# Reshaping a nanobody against an ACT domain

The surface this nanobody covers is an exposed β-strand and the neighboring helix of an ACT domain-containing protein from Pseudomonadota. It offers open backbone, hydrophobic side chains and acidic groups.

Target sequence: VLLRDLARSGRLARLRVRLKDQPGQLFHVARVFHEQNVNIIEVYHQRVFTTLPAKGLITDIECETRDAAHLDRLMAALVREGYDVSRVELA

Starting nanobody: QVQLVESGGGVVQTGDSLMLSCTVSGHISDDSAEGWFRQTPRKQREFVAAIARATGLTIYGNSVKGRFTVSRDNAKNMVYLRMNSLKPEDTAVYFCAVRQGRYGVSQRLSSYDYWGQGTQVTVSS

Numbering runs sequentially along each chain, not by an antibody scheme. The nanobody's CDR3 loop lies along the target strand from Asn39 to His45, while CDR2 reaches the helix at Leu26. All structures here are computed, as is every verdict on whether a swap helps, harms or leaves binding alone. Each mutant is compared with the parent sequence, the best design up to that point, and every swap is in the binder.

## Asparagine in place of Arg108

What does asparagine in place of Arg108, in CDR3, do to binding?

Prediction: Affinity falls sharply. Arg108 forms salt bridges with the target's Glu42 and Glu62 and rests against its Leu3. The mutant has no reliable modelled placement, probably because a short, neutral amide cannot bridge the two carboxylates.

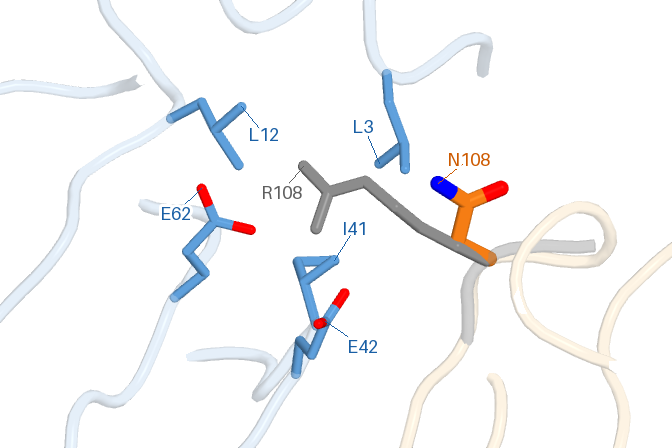
Asparagine in place of Arg108, overlaid on the parent's pose near Leu3, Glu42 and Glu62, with the old side chain gray, the new one orange and target residues blue. Each close-up shows one of several predicted models, with close polar atoms joined by dashes; a bond that most other predictions lack is treated as absent in the text.

## Asparagine in place of Ser106

How does asparagine in place of Ser106, also in CDR3, fare?

Prediction: The swap is expected to reduce affinity greatly. Ser106 sits against the target's Glu42 and hydrogen-bonds to it, whereas the mutant cannot be positioned with confidence. Asparagine also donates hydrogen bonds, so its extra bulk may be the problem.

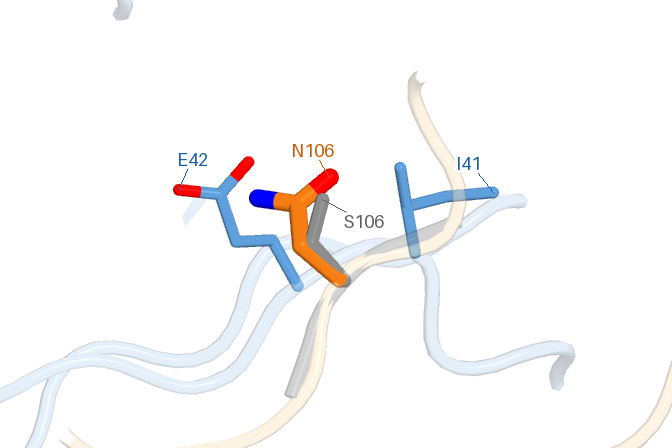
Asparagine in place of Ser106, overlaid on the parent's pose beside the target's Ile41 and Glu42.

## Glycine in place of Tyr103, asparagine in place of Gln107

What follows from shortening both of these CDR3 side chains?

Prediction: The pair is predicted to be strongly deleterious. Tyr103 leans on the target's His45. Gln107 hydrogen-bonds to the target's Asn39 and the backbone of Ile40, and both pairs backbones with Ile41 and packs against it. No dependable complex emerges, and this mutant cannot separate the two effects.

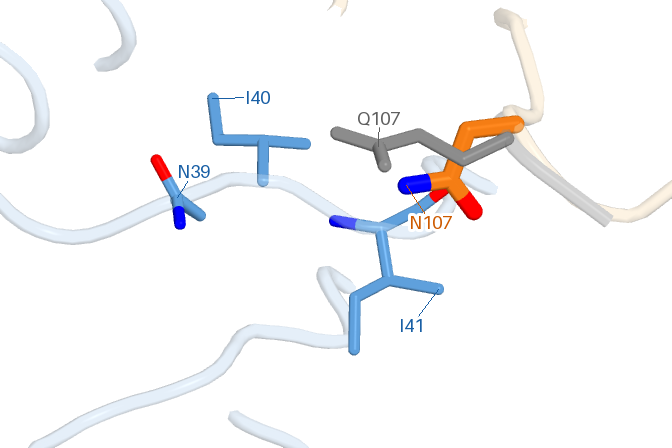
Asparagine in place of Gln107, with the target's Asn39, Ile40 and Ile41.

## Valine in place of Leu57, asparagine in place of Ser106

What happens when a smaller hydrophobic residue in CDR2 accompanies asparagine at 106?

Prediction: Together they are predicted to diminish binding severely. Leu57 nestles against the target's Leu26 and Val43, and Ser106 bonds to Glu42, but the mutant's placement is uncertain. Since asparagine at 106 does comparable damage alone, little can be concluded about valine.

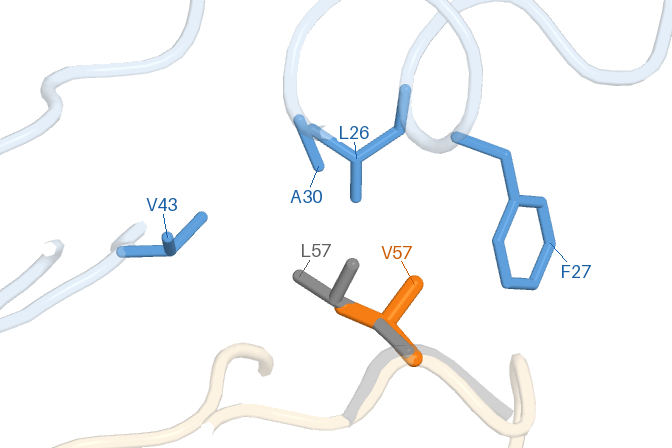
Valine in place of Leu57, overlaid on the parent's pose among the target's Leu26, Phe27, Ala30 and Val43.

## Histidine in place of Arg99

How does binding respond to histidine in place of Arg99, near the start of CDR3?

Prediction: The swap is expected to enhance affinity, and this mutant becomes the parent sequence. Arg99 has a salt bridge with the target's Glu42, while His99 makes no lasting contact. The contacts do not explain the gain, but they show that this salt bridge is dispensable.

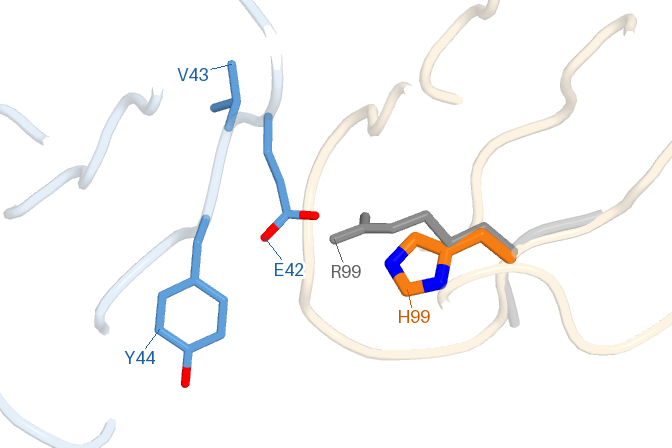
Histidine in place of Arg99, near the target's Glu42, Val43 and Tyr44.

## Arginine in place of Ser111

What is the effect of arginine in place of Ser111, late in CDR3?

Prediction: Affinity rises, and Arg111 joins His99 in the parent sequence. Serine's hydrogen bond to the target's Glu42 becomes a salt bridge, and the binder's Tyr103 now touches Glu42 too. A long, positive side chain seems to suit the carboxylate from this position.

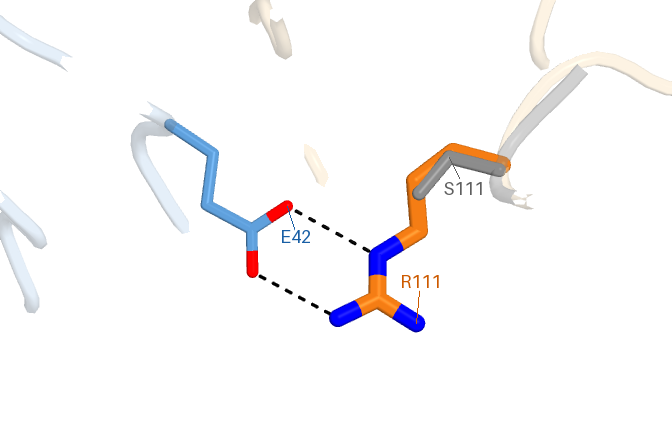
Arginine in place of Ser111, beside the target's Glu42.

## Tryptophan in place of Gln107

How does tryptophan in place of Gln107 affect CDR3's hold?

Prediction: It is predicted to be deleterious. Tryptophan keeps the hydrogen bonds to the target's Ile40 and Ile41 backbone and still packs against Ile41, but the bond to Asn39 disappears. The larger ring apparently cannot make up for glutamine's amide.

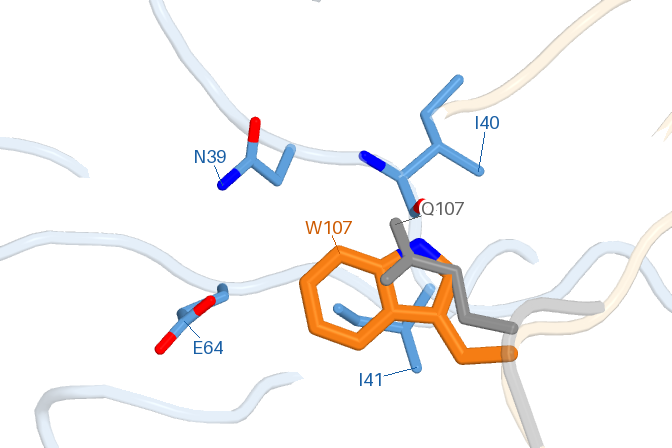
Tryptophan in place of Gln107, with the target's Asn39, Ile40, Ile41 and Glu64.

## Alanine in place of Arg111

What does alanine in place of Arg111 do?

Prediction: This swap is expected to reduce affinity. Alanine has no stable contact with the target, so the salt bridge to Glu42 goes, as does the contact between the binder's Tyr103 and Glu42. This supports the idea that arginine contributes through charge and reach.

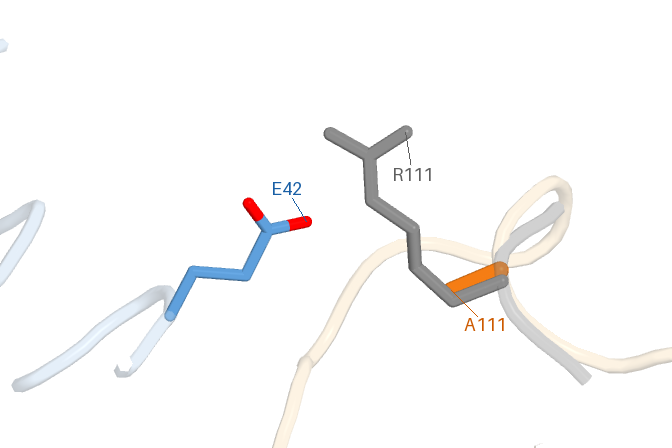
Alanine in place of Arg111, near the target's Glu42.

## Aspartate in place of Ser106

What comes of aspartate in place of Ser106?

Prediction: Affinity drops steeply. Serine's hydrogen bond and close fit with the target's Glu42 give way to a complex that cannot be modelled reliably. Charge repulsion is plausible, but neutral asparagine also fares very poorly, so limited room may be the shared cause.

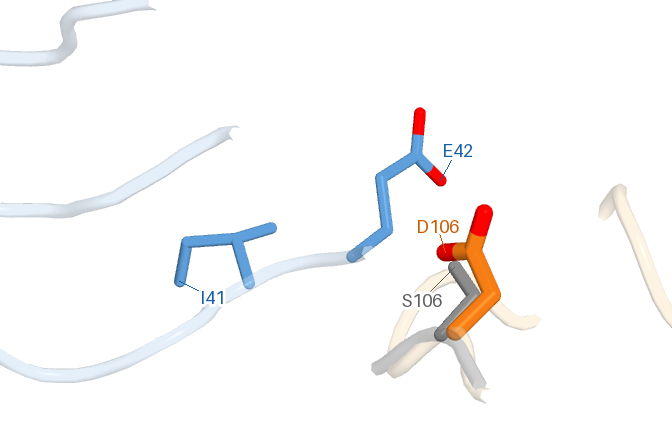
Aspartate in place of Ser106, overlaid on the parent's pose beside the target's Ile41 and Glu42.

## Alanine in place of Gly56

Does alanine in place of Gly56, in CDR2, change binding?

Prediction: The swap is predicted to be neutral, and the parent sequence keeps glycine. Gly56 only grazes the target's Phe27, and alanine has no persistent contact. The binder's Arg102 gains a hydrogen bond to the target's Tyr44 without net benefit. Position 56 appears peripheral.

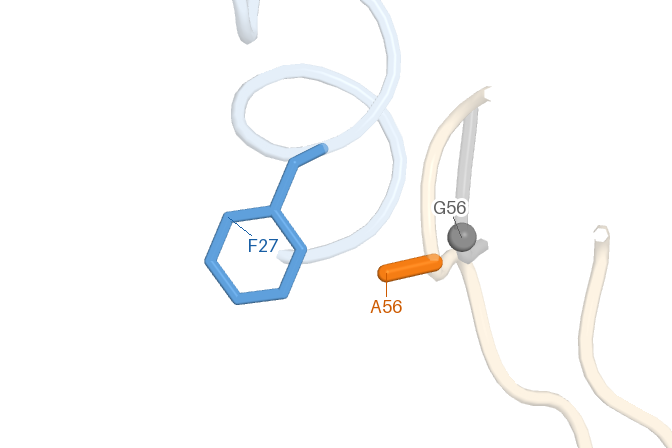
Alanine in place of Gly56, near the target's Phe27.

## Glutamate in place of Leu57

How does CDR2 respond to glutamate in place of Leu57?

Prediction: It is predicted to diminish binding drastically. Leu57 lies against Leu26 on the target's helix, and the mutant finds no convincing binding arrangement. A carboxylate in this hydrophobic patch would probably shed water without gaining a polar partner.

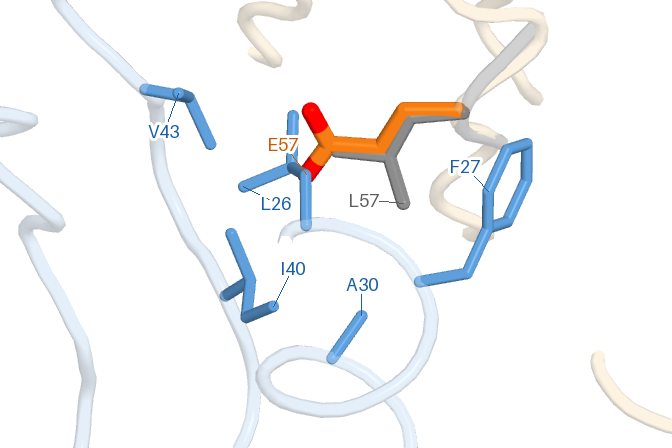
Glutamate in place of Leu57, overlaid on the parent's pose among the target's Leu26, Phe27, Ala30, Ile40 and Val43.

## Phenylalanine in place of Tyr103, glutamate in place of Arg111

What happens when CDR3 loses a hydroxyl at 103 and reverses its charge at 111?

Prediction: Affinity falls a long way. In the parent sequence, Tyr103 packs against the target's Glu42 and Tyr44, and Arg111 pairs with Glu42. The mutant's docking is unresolved. Glutamate facing glutamate is a likely cause, although neither swap is tested alone.

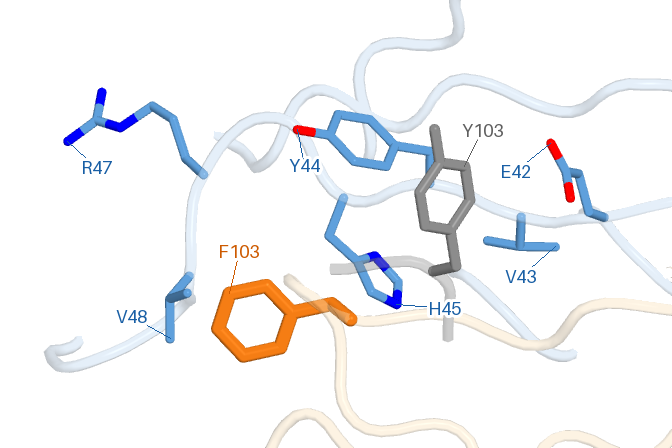
Phenylalanine in place of Tyr103, overlaid on the parent's pose near the target's Glu42, Val43, Tyr44 and His45.

## Asparagine in place of Gln107

On its own, what does asparagine in place of Gln107 do?

Prediction: The swap is predicted to be highly deleterious. Backbone pairing and packing with the target's Ile41 survive, but the hydrogen bonds to Asn39 and the Ile40 backbone are both lost. An amide one carbon shorter seems unable to reach them. Tryptophan, which loses only one of these bonds, suffers less.

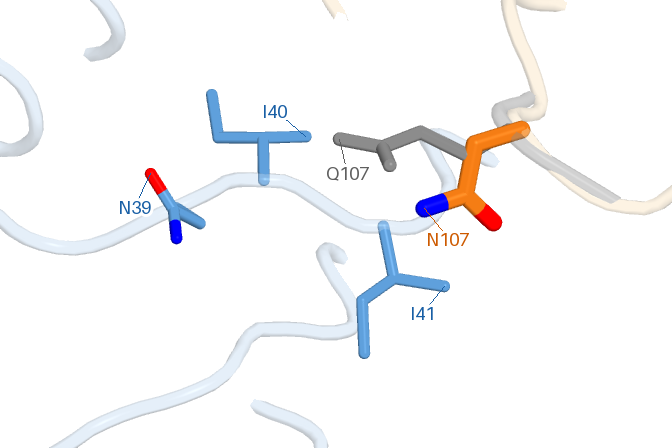
Asparagine in place of Gln107, alongside the target's Asn39, Ile40 and Ile41.

## Alanine in place of Tyr103, aspartate in place of Arg108

What results from trimming position 103 while making position 108 acidic?

Prediction: The combination is expected to reduce affinity substantially. Tyr103 contacts the target's Glu42 and Tyr44, and Arg108 bridges Glu42 and Glu62, but the mutant yields no trustworthy complex. Aspartate would confront two like charges, which fits the earlier cost of losing Arg108, though alanine's share is unknown.

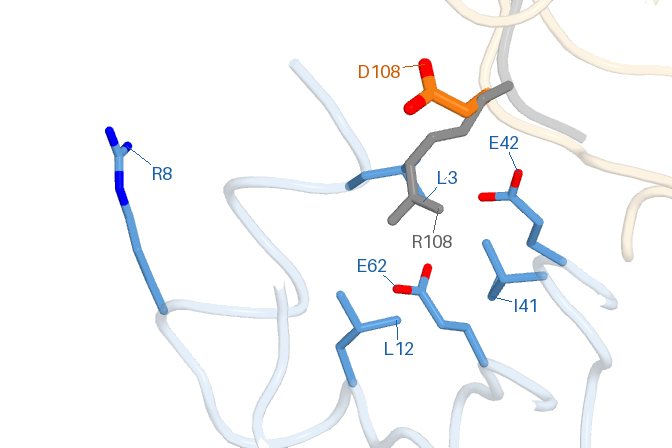
Aspartate in place of Arg108, overlaid with the target's Leu3, Ile41, Glu42 and Glu62 in view.

## Arginine in place of Tyr103

What does arginine in place of Tyr103 bring?

Prediction: Affinity is essentially unchanged, so tyrosine stays. Packing against the target's Glu42 and Tyr44 gives way to faint contact with Val43 and His45, and the binder's Gly104 loses its backbone bond to Val43. Meanwhile, the binder's Leu57 gains contact with Phe27 and Val43, and its framework Asn62 with Asn39. These shifts may cancel, and an aromatic ring at 103 seems unnecessary.

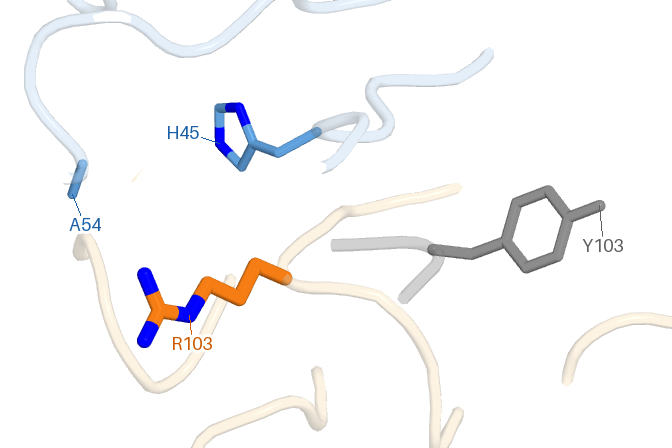
Arginine in place of Tyr103, with the parent overlaid on the new pose near the target's His45 and Ala54.

## Leucine in place of Ala52, aspartate in place of Tyr103

How does a larger residue in CDR2 combine with an acidic one in CDR3?

Prediction: The pair is predicted to boost binding, and both swaps enter the parent sequence. Neither alanine nor leucine at 52 holds a steady target contact. Asp103 gives up tyrosine's packing against the target's Glu42 and Tyr44, instead lying against His45 and pairing backbones with it.

Elsewhere, the binder's Arg102 and Gly104 lose their backbone bonds to His45 and Val43, respectively. Its His99 gains a hydrogen bond to Tyr44, Leu57 meets Val43, and Asn62 meets Asn39. The loop appears to settle differently along the strand, but neither swap can be credited alone.

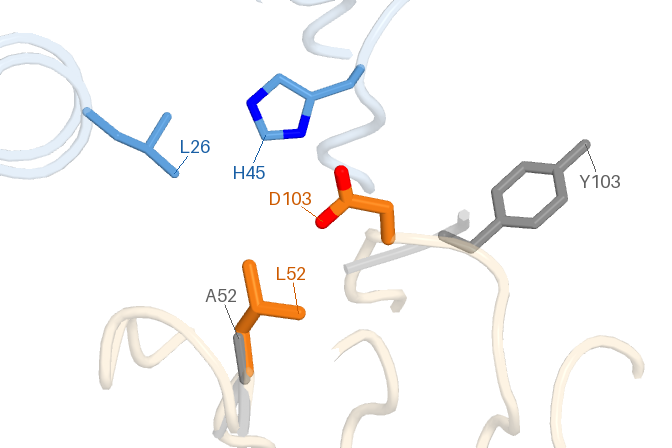
Aspartate in place of Tyr103 and leucine in place of Ala52, with the parent overlaid on the new pose near the target's Leu26 and His45.

## The resulting design

The best design carries leucine in place of Ala52, histidine in place of Arg99, aspartate in place of Tyr103 and arginine in place of Ser111. It is predicted to bind far better than the starting nanobody, with a confidently modelled interface.

Final sequence: QVQLVESGGGVVQTGDSLMLSCTVSGHISDDSAEGWFRQTPRKQREFVAAILRATGLTIYGNSVKGRFTVSRDNAKNMVYLRMNSLKPEDTAVYFCAVHQGRDGVSQRLSRYDYWGQGTQVTVSS

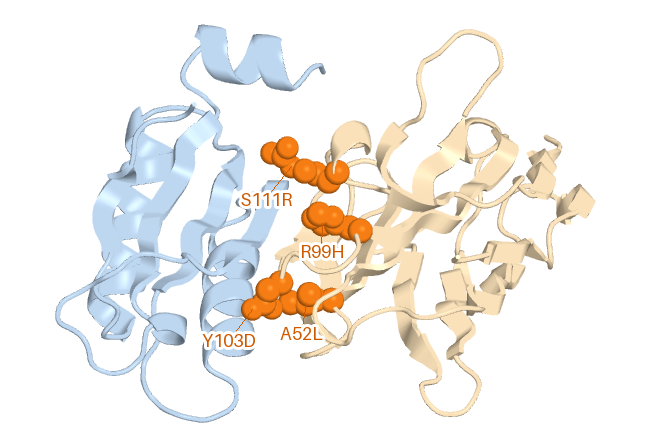
The whole final complex, with the target pale blue, the binder pale orange and side chains that differ from the start as orange spheres.

## What this target wants from a binder

The predictions favor a CDR3 that pairs with the target's exposed strand, with binder residues 103, 105 and 107 bonding to the backbones of His45, Val43 and Ile41. Glutamine at 107 has the length and polarity to reach Asn39 and Ile40 as well. Around the target's Glu42, they favor a small serine at 106 and arginines at 108 and 111, with Arg108 also engaging Glu62. Positive charge is not favored everywhere, since histidine outperforms arginine at 99.

In CDR2, the models favor hydrophobic Leu57 against the target's Leu26 and Val43. Positions 56 and 103 appear more tolerant, and Asp103 is supported only together with Leu52. The predictions argue against enlarging Ser106, shortening Gln107 or making it aromatic, removing either arginine at 108 or 111, and placing acidic side chains against Glu42 or the hydrophobic patch.